# Redesigning a minibinder against the ATP synthase delta/epsilon chain

The target is the beta-sandwich domain of the ATP synthase delta/epsilon chain from Eubacterium pyruvativorans.

Target sequence: MAQKVKLEIMTPRELLYRDEVDSVSVKTVSGSEGFMAGHTWALKLLPEQGGVTIRNGKNTRKARLRGGCLYVRDDIIILCDEAEWVS

Starting binder: MSKSSRKLAKKLLKKAEEFLEDPKANEMTDEMIEVIDDMIDLIRELLEEGPTDESIETIRDMIELITLLYKKVESN

Computed backbone of the complex, before any changes:
């Protein structure tokens, strides 16, 4: 039984994404890291040219991210300057 | 051992709390404000638990992020 985790992607002025998903892979300044339900809290910095891959069932979505951070508590939160969906 | 870092973290936490009282903070979405509130709550929890040098560094990073988010709203 795979548990889903809530993912939100936002800028200071706009909520860009909110859903429950299976996993999230994020390119951080220290490399690519995967996150899913049950991860302990974390704070990771995002590079100026980063990205996120979101897996939910058979669906995969990708976005380019510019700057910001990944903040993990109970939910996964991506705070970014800009995001652009690539599919 | 990091008494000066602990003192700095508490001072920066106070500034972050004051940021949320600033009317310009209302230009952020409710969702962003909730995230910042949660970060502040986590910082308080880490300080109460008897922070380590590692957790103090993380607190400083969170506070620096909150400060940068405020500057992005202010510059627009």

Every structure and binding effect here comes from computation rather than measurement.

## Variant 1: V73->I/N76->T

Binder V73 makes a backbone hydrogen bond to target R13, which binder N76 only grazes. Predicted affinity following these changes turns out about the same, so the starting design remains the incumbent. I73 packs against R13 and T76 hydrogen-bonds to it, apparently an even trade for the old contacts.

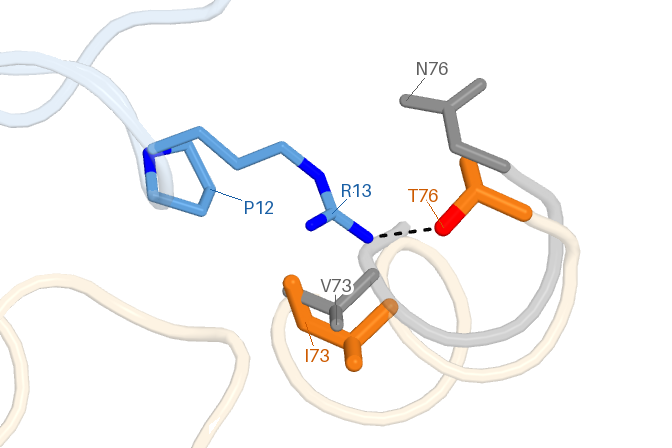
V73->I/N76->T beside target P12 and R13, with old side chains gray, new ones orange and target residues blue. These views use one predicted model apiece and draw its polar contacts as dashes; the text goes by what most predictions agree on, which may be fewer bonds.

## Variant 2: M28->L/M32->A/D38->Y

Binder M28 brushes target P12, and M32 packs against target M10, T11, P12 and L79. Binder D38 hydrogen-bonds to target Y71 and forms a salt bridge with target R73. The variant is likely a far poorer binder than the incumbent and is dropped. No reliable binding pose emerges. Replacing the charged aspartate with a bulky ring could be responsible, but no change is isolated.

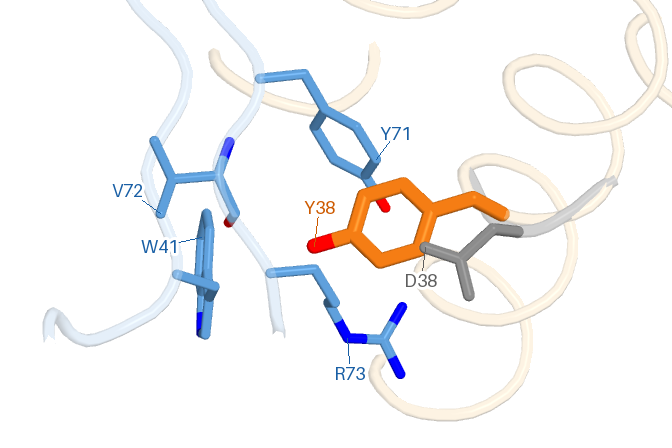
D38->Y laid onto the earlier design's pose, near target W41, Y71, V72 and R73.

## Variant 3: V35->M/L42->D

In the binder's third helix, V35 rests on target M10, Y71, I77 and L79, and L42 on target W41 and R73. The pair is expected to lower affinity sharply and is discarded. The prediction cannot place this binder with confidence. A long methionine may fit poorly where the compact valine sat, though either change could contribute.

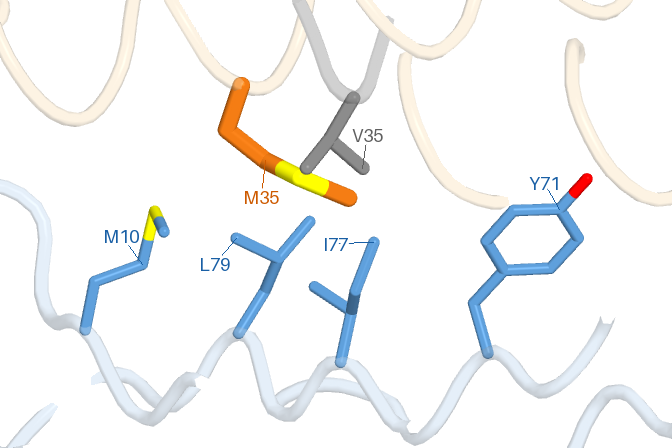
V35->M among target M10, Y71, I77 and L79.

## Variant 4: L68->R/Y70->F

Both positions lie in the binder's fourth helix, and neither keeps steady contact with the target. According to the prediction, the changes make the binder better at holding the target, giving a new incumbent.

The new side chains make no steady contact either, so direct interactions do not explain the gain. Elsewhere, binder L69 and V73 now pack on target P12, and binder D38 gains a backbone hydrogen bond to target Y71. The helix may seat a little differently.

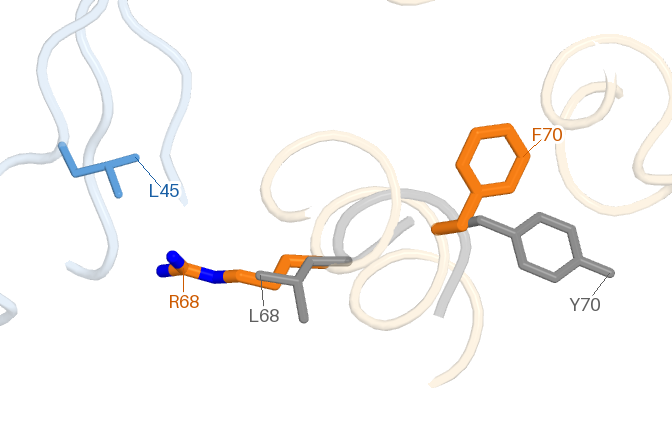
L68->R/Y70->F, with target L45.

## Variant 5: T29->A/L42->D/L65->I

Binder T29, in a loop, shares a backbone-to-backbone hydrogen bond with target P12 and packs on target R13 and E14. Binder L42 lies against target W41 and R73, and L65 against target C69 and L79. These changes are predicted to benefit binding, and all are carried forward.

A29 keeps the loop contacts, so the threonine hydroxyl seems dispensable. D42 hydrogen-bonds to target W41 and Y71 and pairs with target R73, while binder D38 gives up hydrogen bonds there. I65 packs on target L43, L45 and C69. A carboxylate plausibly suits this cluster of hydrogen-bond donors, although the credit is shared. Its success here points to V35->M as the likelier problem in variant 3.

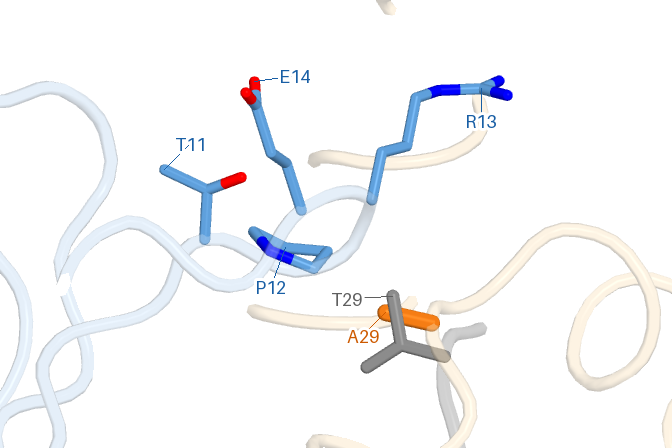
T29->A beside target T11, P12, R13 and E14.

## Variant 6: M28->L/M62->T

Binder M28 is only just in reach of target P12, while binder M62 packs on target W41 and Y71. Modelled affinity following these changes turns out much lower, and the incumbent stays. L28 packs on P12, but T62 merely skims target L43, and binder D38 and M39 lose backbone hydrogen bonds to Y71. Threonine is probably too short and polar to fill the space beside the aromatic rings.

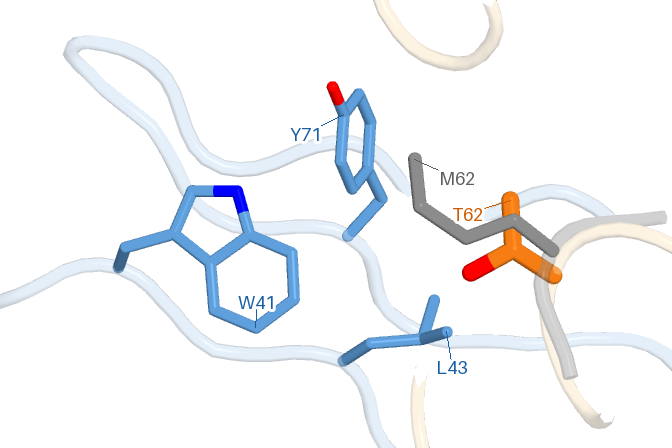
M62->T near target W41, L43 and Y71.

## Variant 7: A29->E/V35->I

Binder A29 holds the target's P12 to E14 stretch, and binder V35 sits on target M10, Y71, I77 and L79. This is likely a poorer binder than the incumbent and is not kept. Both new residues retain those partners, but binder E31 leaves target L15 and comes close to the like-charged target E8. The larger isoleucine may nudge the helix, or E29 may be unwelcome beside the acidic E14.

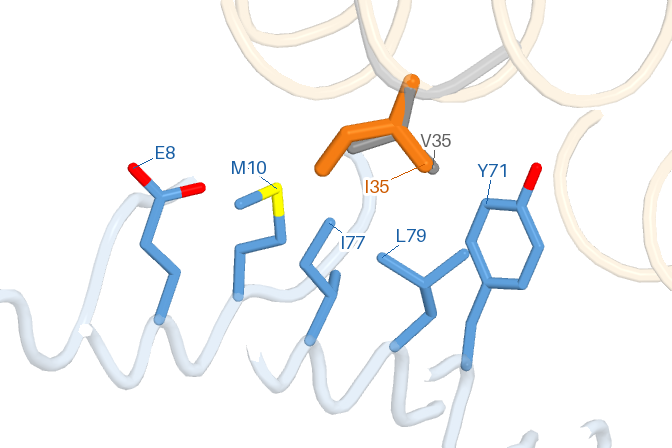
V35->I with target E8, M10, Y71, I77 and L79.

## Variant 8: A29->W/V73->N

Binder A29 and V73 both touch the target's P12 and R13 loop, through packing and backbone hydrogen bonds. The changes are expected to lower affinity greatly and are set aside.

W29 spreads across target M10 and P12 through L15, yet binder E27 loses its salt bridge to R13 and binder E31 its packing on L15. N73 loses the hydrogen bond to R13 and scarcely reaches P12. The tryptophan's broad contact apparently fails to repay what is lost around it.

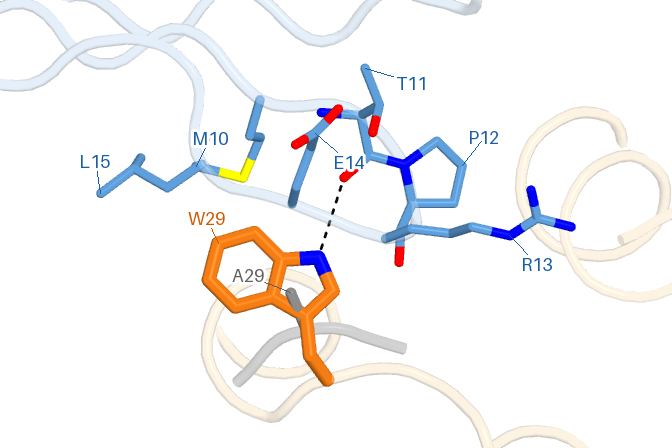
A29->W against target M10, T11, P12, R13, E14 and L15.

## Variant 9: M39->R/V73->Y

Binder M39 packs on target Y71 and has a backbone hydrogen bond to it, while binder V73 contacts target P12 and R13. According to the prediction, the pair makes the binder far worse at holding the target, so the incumbent stands. There is no trustworthy pose to inspect. Arginine would bring a charge to a largely nonpolar surface, and tyrosine might crowd the loop.

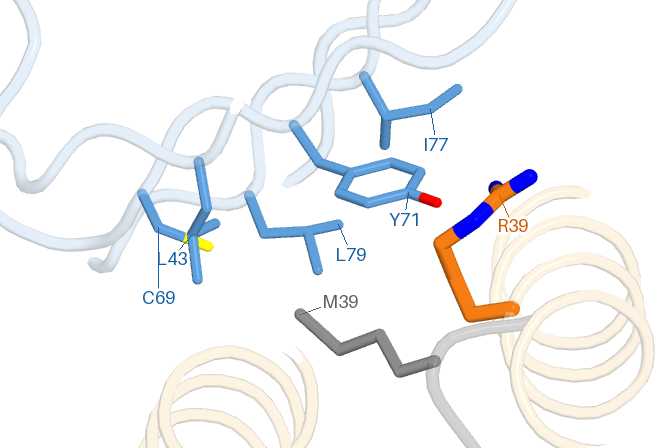
M39->R near target L43, C69, Y71, I77 and L79.

## Variant 10: M32->A/M39->F

Binder M32 covers target M10, T11, P12 and L79, and binder M39 leans on target Y71. Applied together, the changes are predicted to be beneficial for binding, and this variant becomes the incumbent.

A32 touches only P12, while F39 packs on both L43 and Y71 of the target. Binder L69 now reaches L79, and binder V35 leaves target Y71 and I77. Trimming one side chain while enlarging another may let the helix settle with a rigid ring on the hydrophobic strands. M32->A alone thus seems unlikely to explain variant 2.

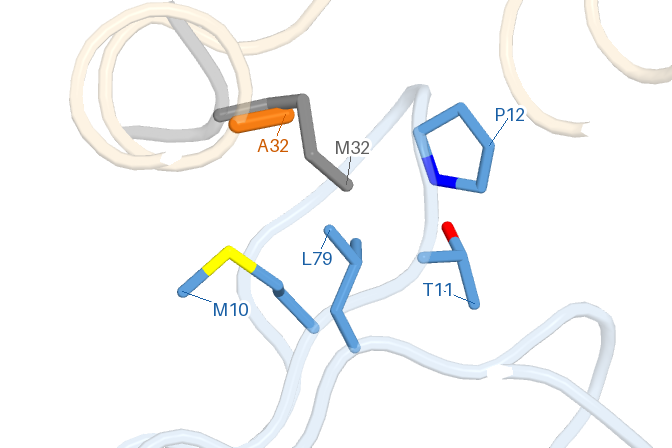
M32->A with target M10, T11, P12 and L79.

## Variant 11: M28->L/L69->A

Binder M28 lightly touches target P12, and binder L69 packs on target P12 and L79. Computed affinity following these changes turns out higher, and both join the incumbent.

L28 and A69 both pack on P12, while binder positions 69 and 35 lose L79. A small residue at 69 may let the binder close more snugly around the proline. Since L28 is compatible with a gain, M62->T looks the likelier cause of the loss in variant 6.

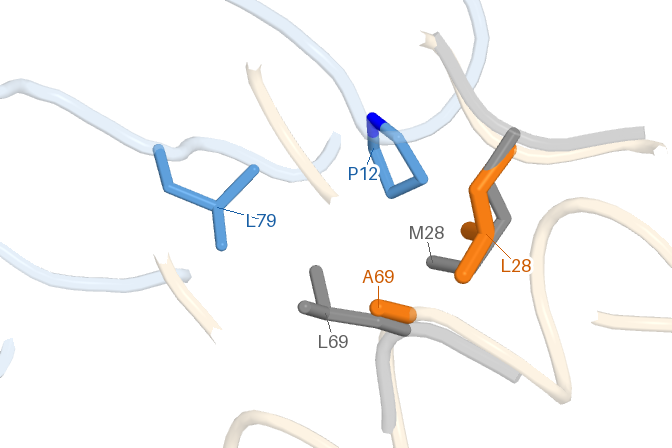
L69->A and M28->L with target P12 and L79.

## Variant 12: N26->E/D38->N

Binder N26 has no lasting target contact, whereas binder D38 packs on target Y71 and R73 and forms a salt bridge with the arginine. The variant is likely on par with the incumbent, which is retained. E26 stays out of contact, and N38 keeps the packing with a hydrogen bond in place of the salt bridge. The charge at 38 seems optional, perhaps because binder D42 also pairs with R73.

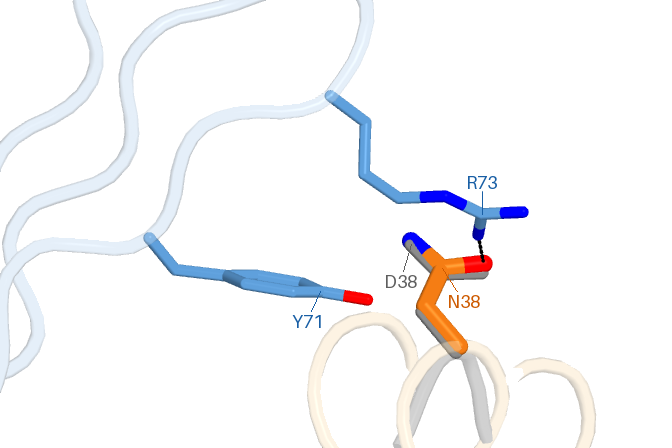
D38->N beside target Y71 and R73.

## Variant 13: L12->H/D38->N/L46->F

In the incumbent, binder L12 and L46 make no steady target contact, and D38 engages target Y71 and R73. These changes are expected to leave affinity roughly intact and are not adopted. N38 hydrogen-bonds to both partners, H12 remains off the interface, and F46 packs on target W41. The added aromatic contact brings no evident net gain.

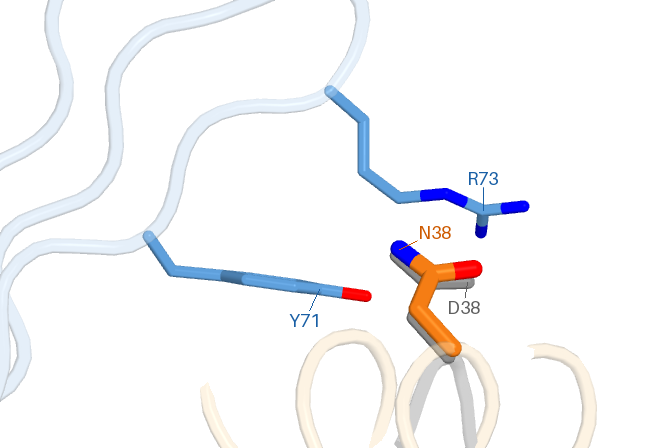
D38->N with target Y71 and R73.

## Variant 14: E31->L/A32->Q

Binder E31 packs on target M10 and L15 and forms a salt bridge with target R18. Binder A32 touches target P12. According to the prediction, the changes make the binder much worse at holding the target, and they are dropped. The pose is different, with neither new residue in steady contact. Leucine cannot pair with R18, and glutamine's polar amide may suit the site less well than alanine or methionine.

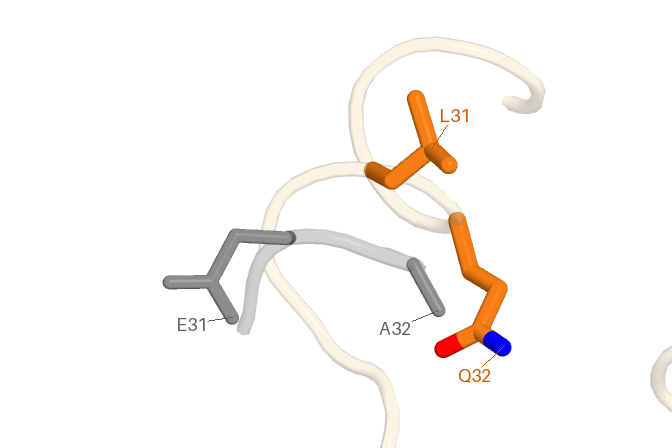
E31->L/A32->Q, with the old binder laid onto the new pose and no target residue close enough to draw.

## Variant 15: D42->M/A69->R

Binder D42 hydrogen-bonds to target W41 and Y71 and pairs with target R73, while binder A69 rests on target P12. The combination is predicted to be highly detrimental to binding and is discarded.

The pose shifts. M42 keeps only packing on W41, and R69 trades P12 for target G68 and a salt bridge with target D81. Binder V35 loses target M10, and binder F39 and M62 lose target L43. Earlier incumbents tolerated a nonpolar leucine at 42, so the long, charged arginine may be what displaces the binder.

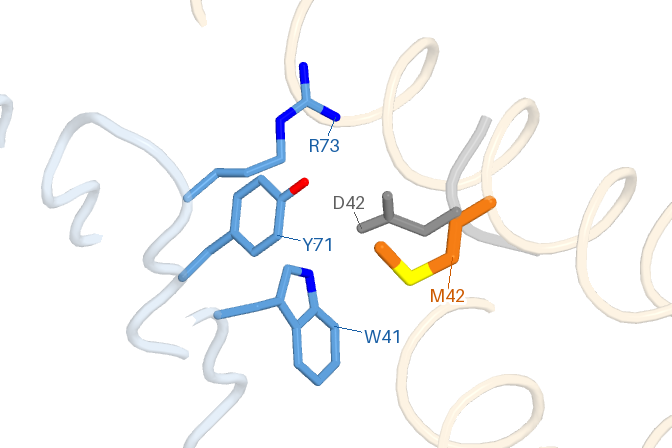
D42->M near target W41, Y71 and R73.

## Variant 16: F39->Y/N76->S

Binder F39 packs on target L43 and Y71, and the terminal N76 grazes target R13. Predicted affinity following these changes turns out far lower, leaving the incumbent in place. The binder adopts another pose, where neither residue holds contact. Position 76 accepted threonine earlier, so suspicion falls on the tyrosine hydroxyl, which may lack room or a partner on this hydrophobic patch.

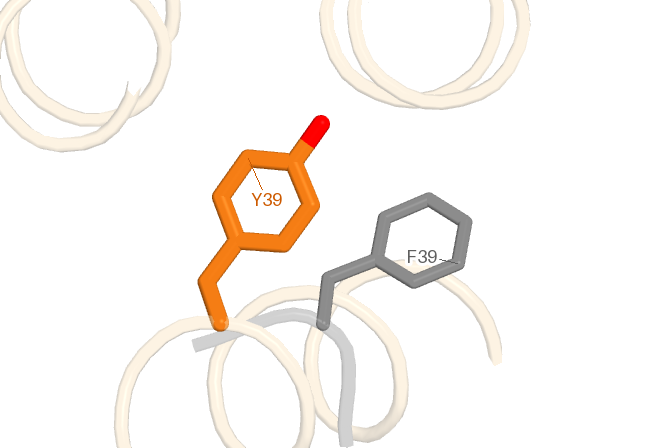
F39->Y, with the old binder laid onto the new pose and no target residue within drawing range.

## Variant 17: L46->F/T58->D/N76->Q

Binder L46 has no steady contact, T58 packs on target W41, and N76 brushes target R13. This is likely a much poorer binder than the incumbent and is not kept. In an altered pose, F46 touches W41, while D58 and Q76 make no steady contact. F46 was tolerated in variant 13, so swapping threonine for a charge against the tryptophan ring is the more plausible cause.

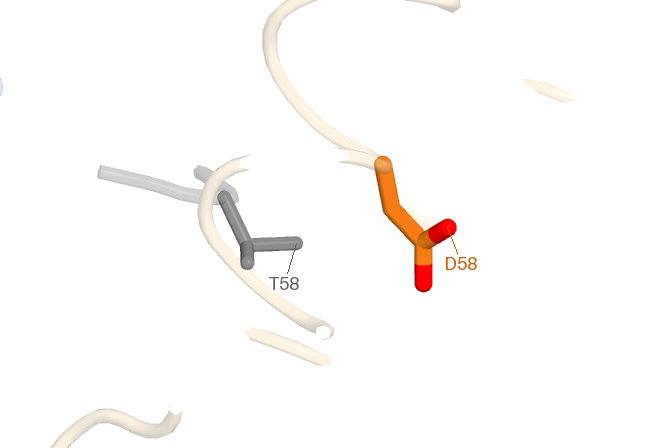
T58->D, with the old binder laid onto the new pose and no target residue near enough to show.

## Variant 18: A32->G/R68->D

Binder A32 packs on target P12, and binder R68 by now forms salt bridges with target E48 and D81. The changes are expected to lower affinity steeply and are rejected. The binder sits differently, with both new residues out of steady contact. Aspartate probably repels the acids that arginine attracted, while glycine removes the methyl group against P12 and may loosen the helix.

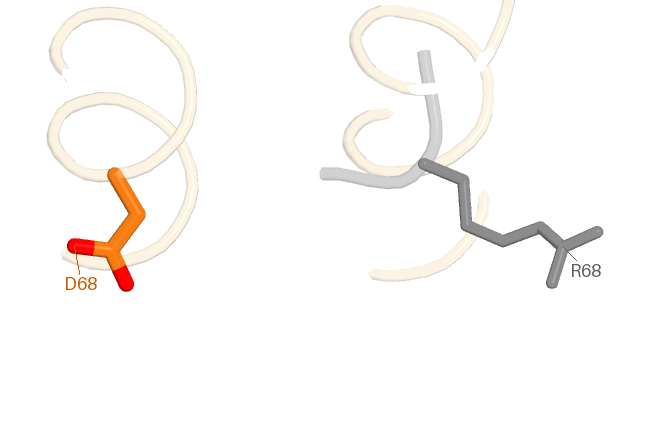
R68->D, with the old binder laid onto the new pose and no target residue close enough to appear.

## The resulting design

Variant 11 is the best overall, predicted to bind far better than the starting design and with a confidently modelled interface. It carries M28->L/T29->A/M32->A/M39->F/L42->D/L65->I/L68->R/L69->A/Y70->F.

Final binder: MSKSSRKLAKKLLKKAEEFLEDPKANELADEAIEVIDDFIDDIRELLEEGPTDESIETIRDMIEIITRAFKKVESN

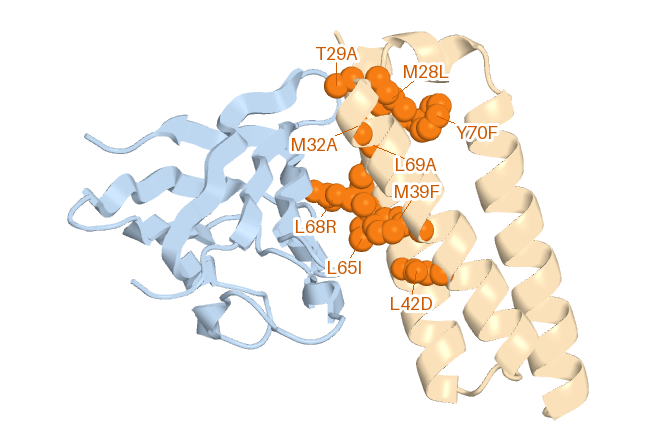
The final complex, with the target pale blue, the binder pale orange and side chains that differ from the start as orange spheres.

## What this target wants

Because the changes came in groups, preferences at single positions are inferences. The predictions favor modest nonpolar side chains around target P12: leucine at binder position 28, alanine at 29, 32 and 69, and valine or isoleucine at 73. The backbone at 29 hydrogen-bonds to the proline.

On the target's strands, they favor hydrophobic packing, with binder V35 on M10, F39 on L43 and Y71, M62 on W41 and L43, and I65 on L43, L45 and C69. Binder T58 also rests on W41.

Around that core, they favor complementary charges. Binder E31 meets target R18, and binder D42 meets target R73, helped by aspartate or asparagine at 38. Binder R68 pairs with target E48 and D81, and binder K72 with target E82.

The predictions argue against enlarging binder position 35, putting bulky residues at 29 or 38, adding charge or a hydroxyl at 39, shortening 62, or placing arginine at 69 or an acid at 58 or 68. A well-seated hydrophobic core with matched charges at its rim appears to matter more than additional contacts.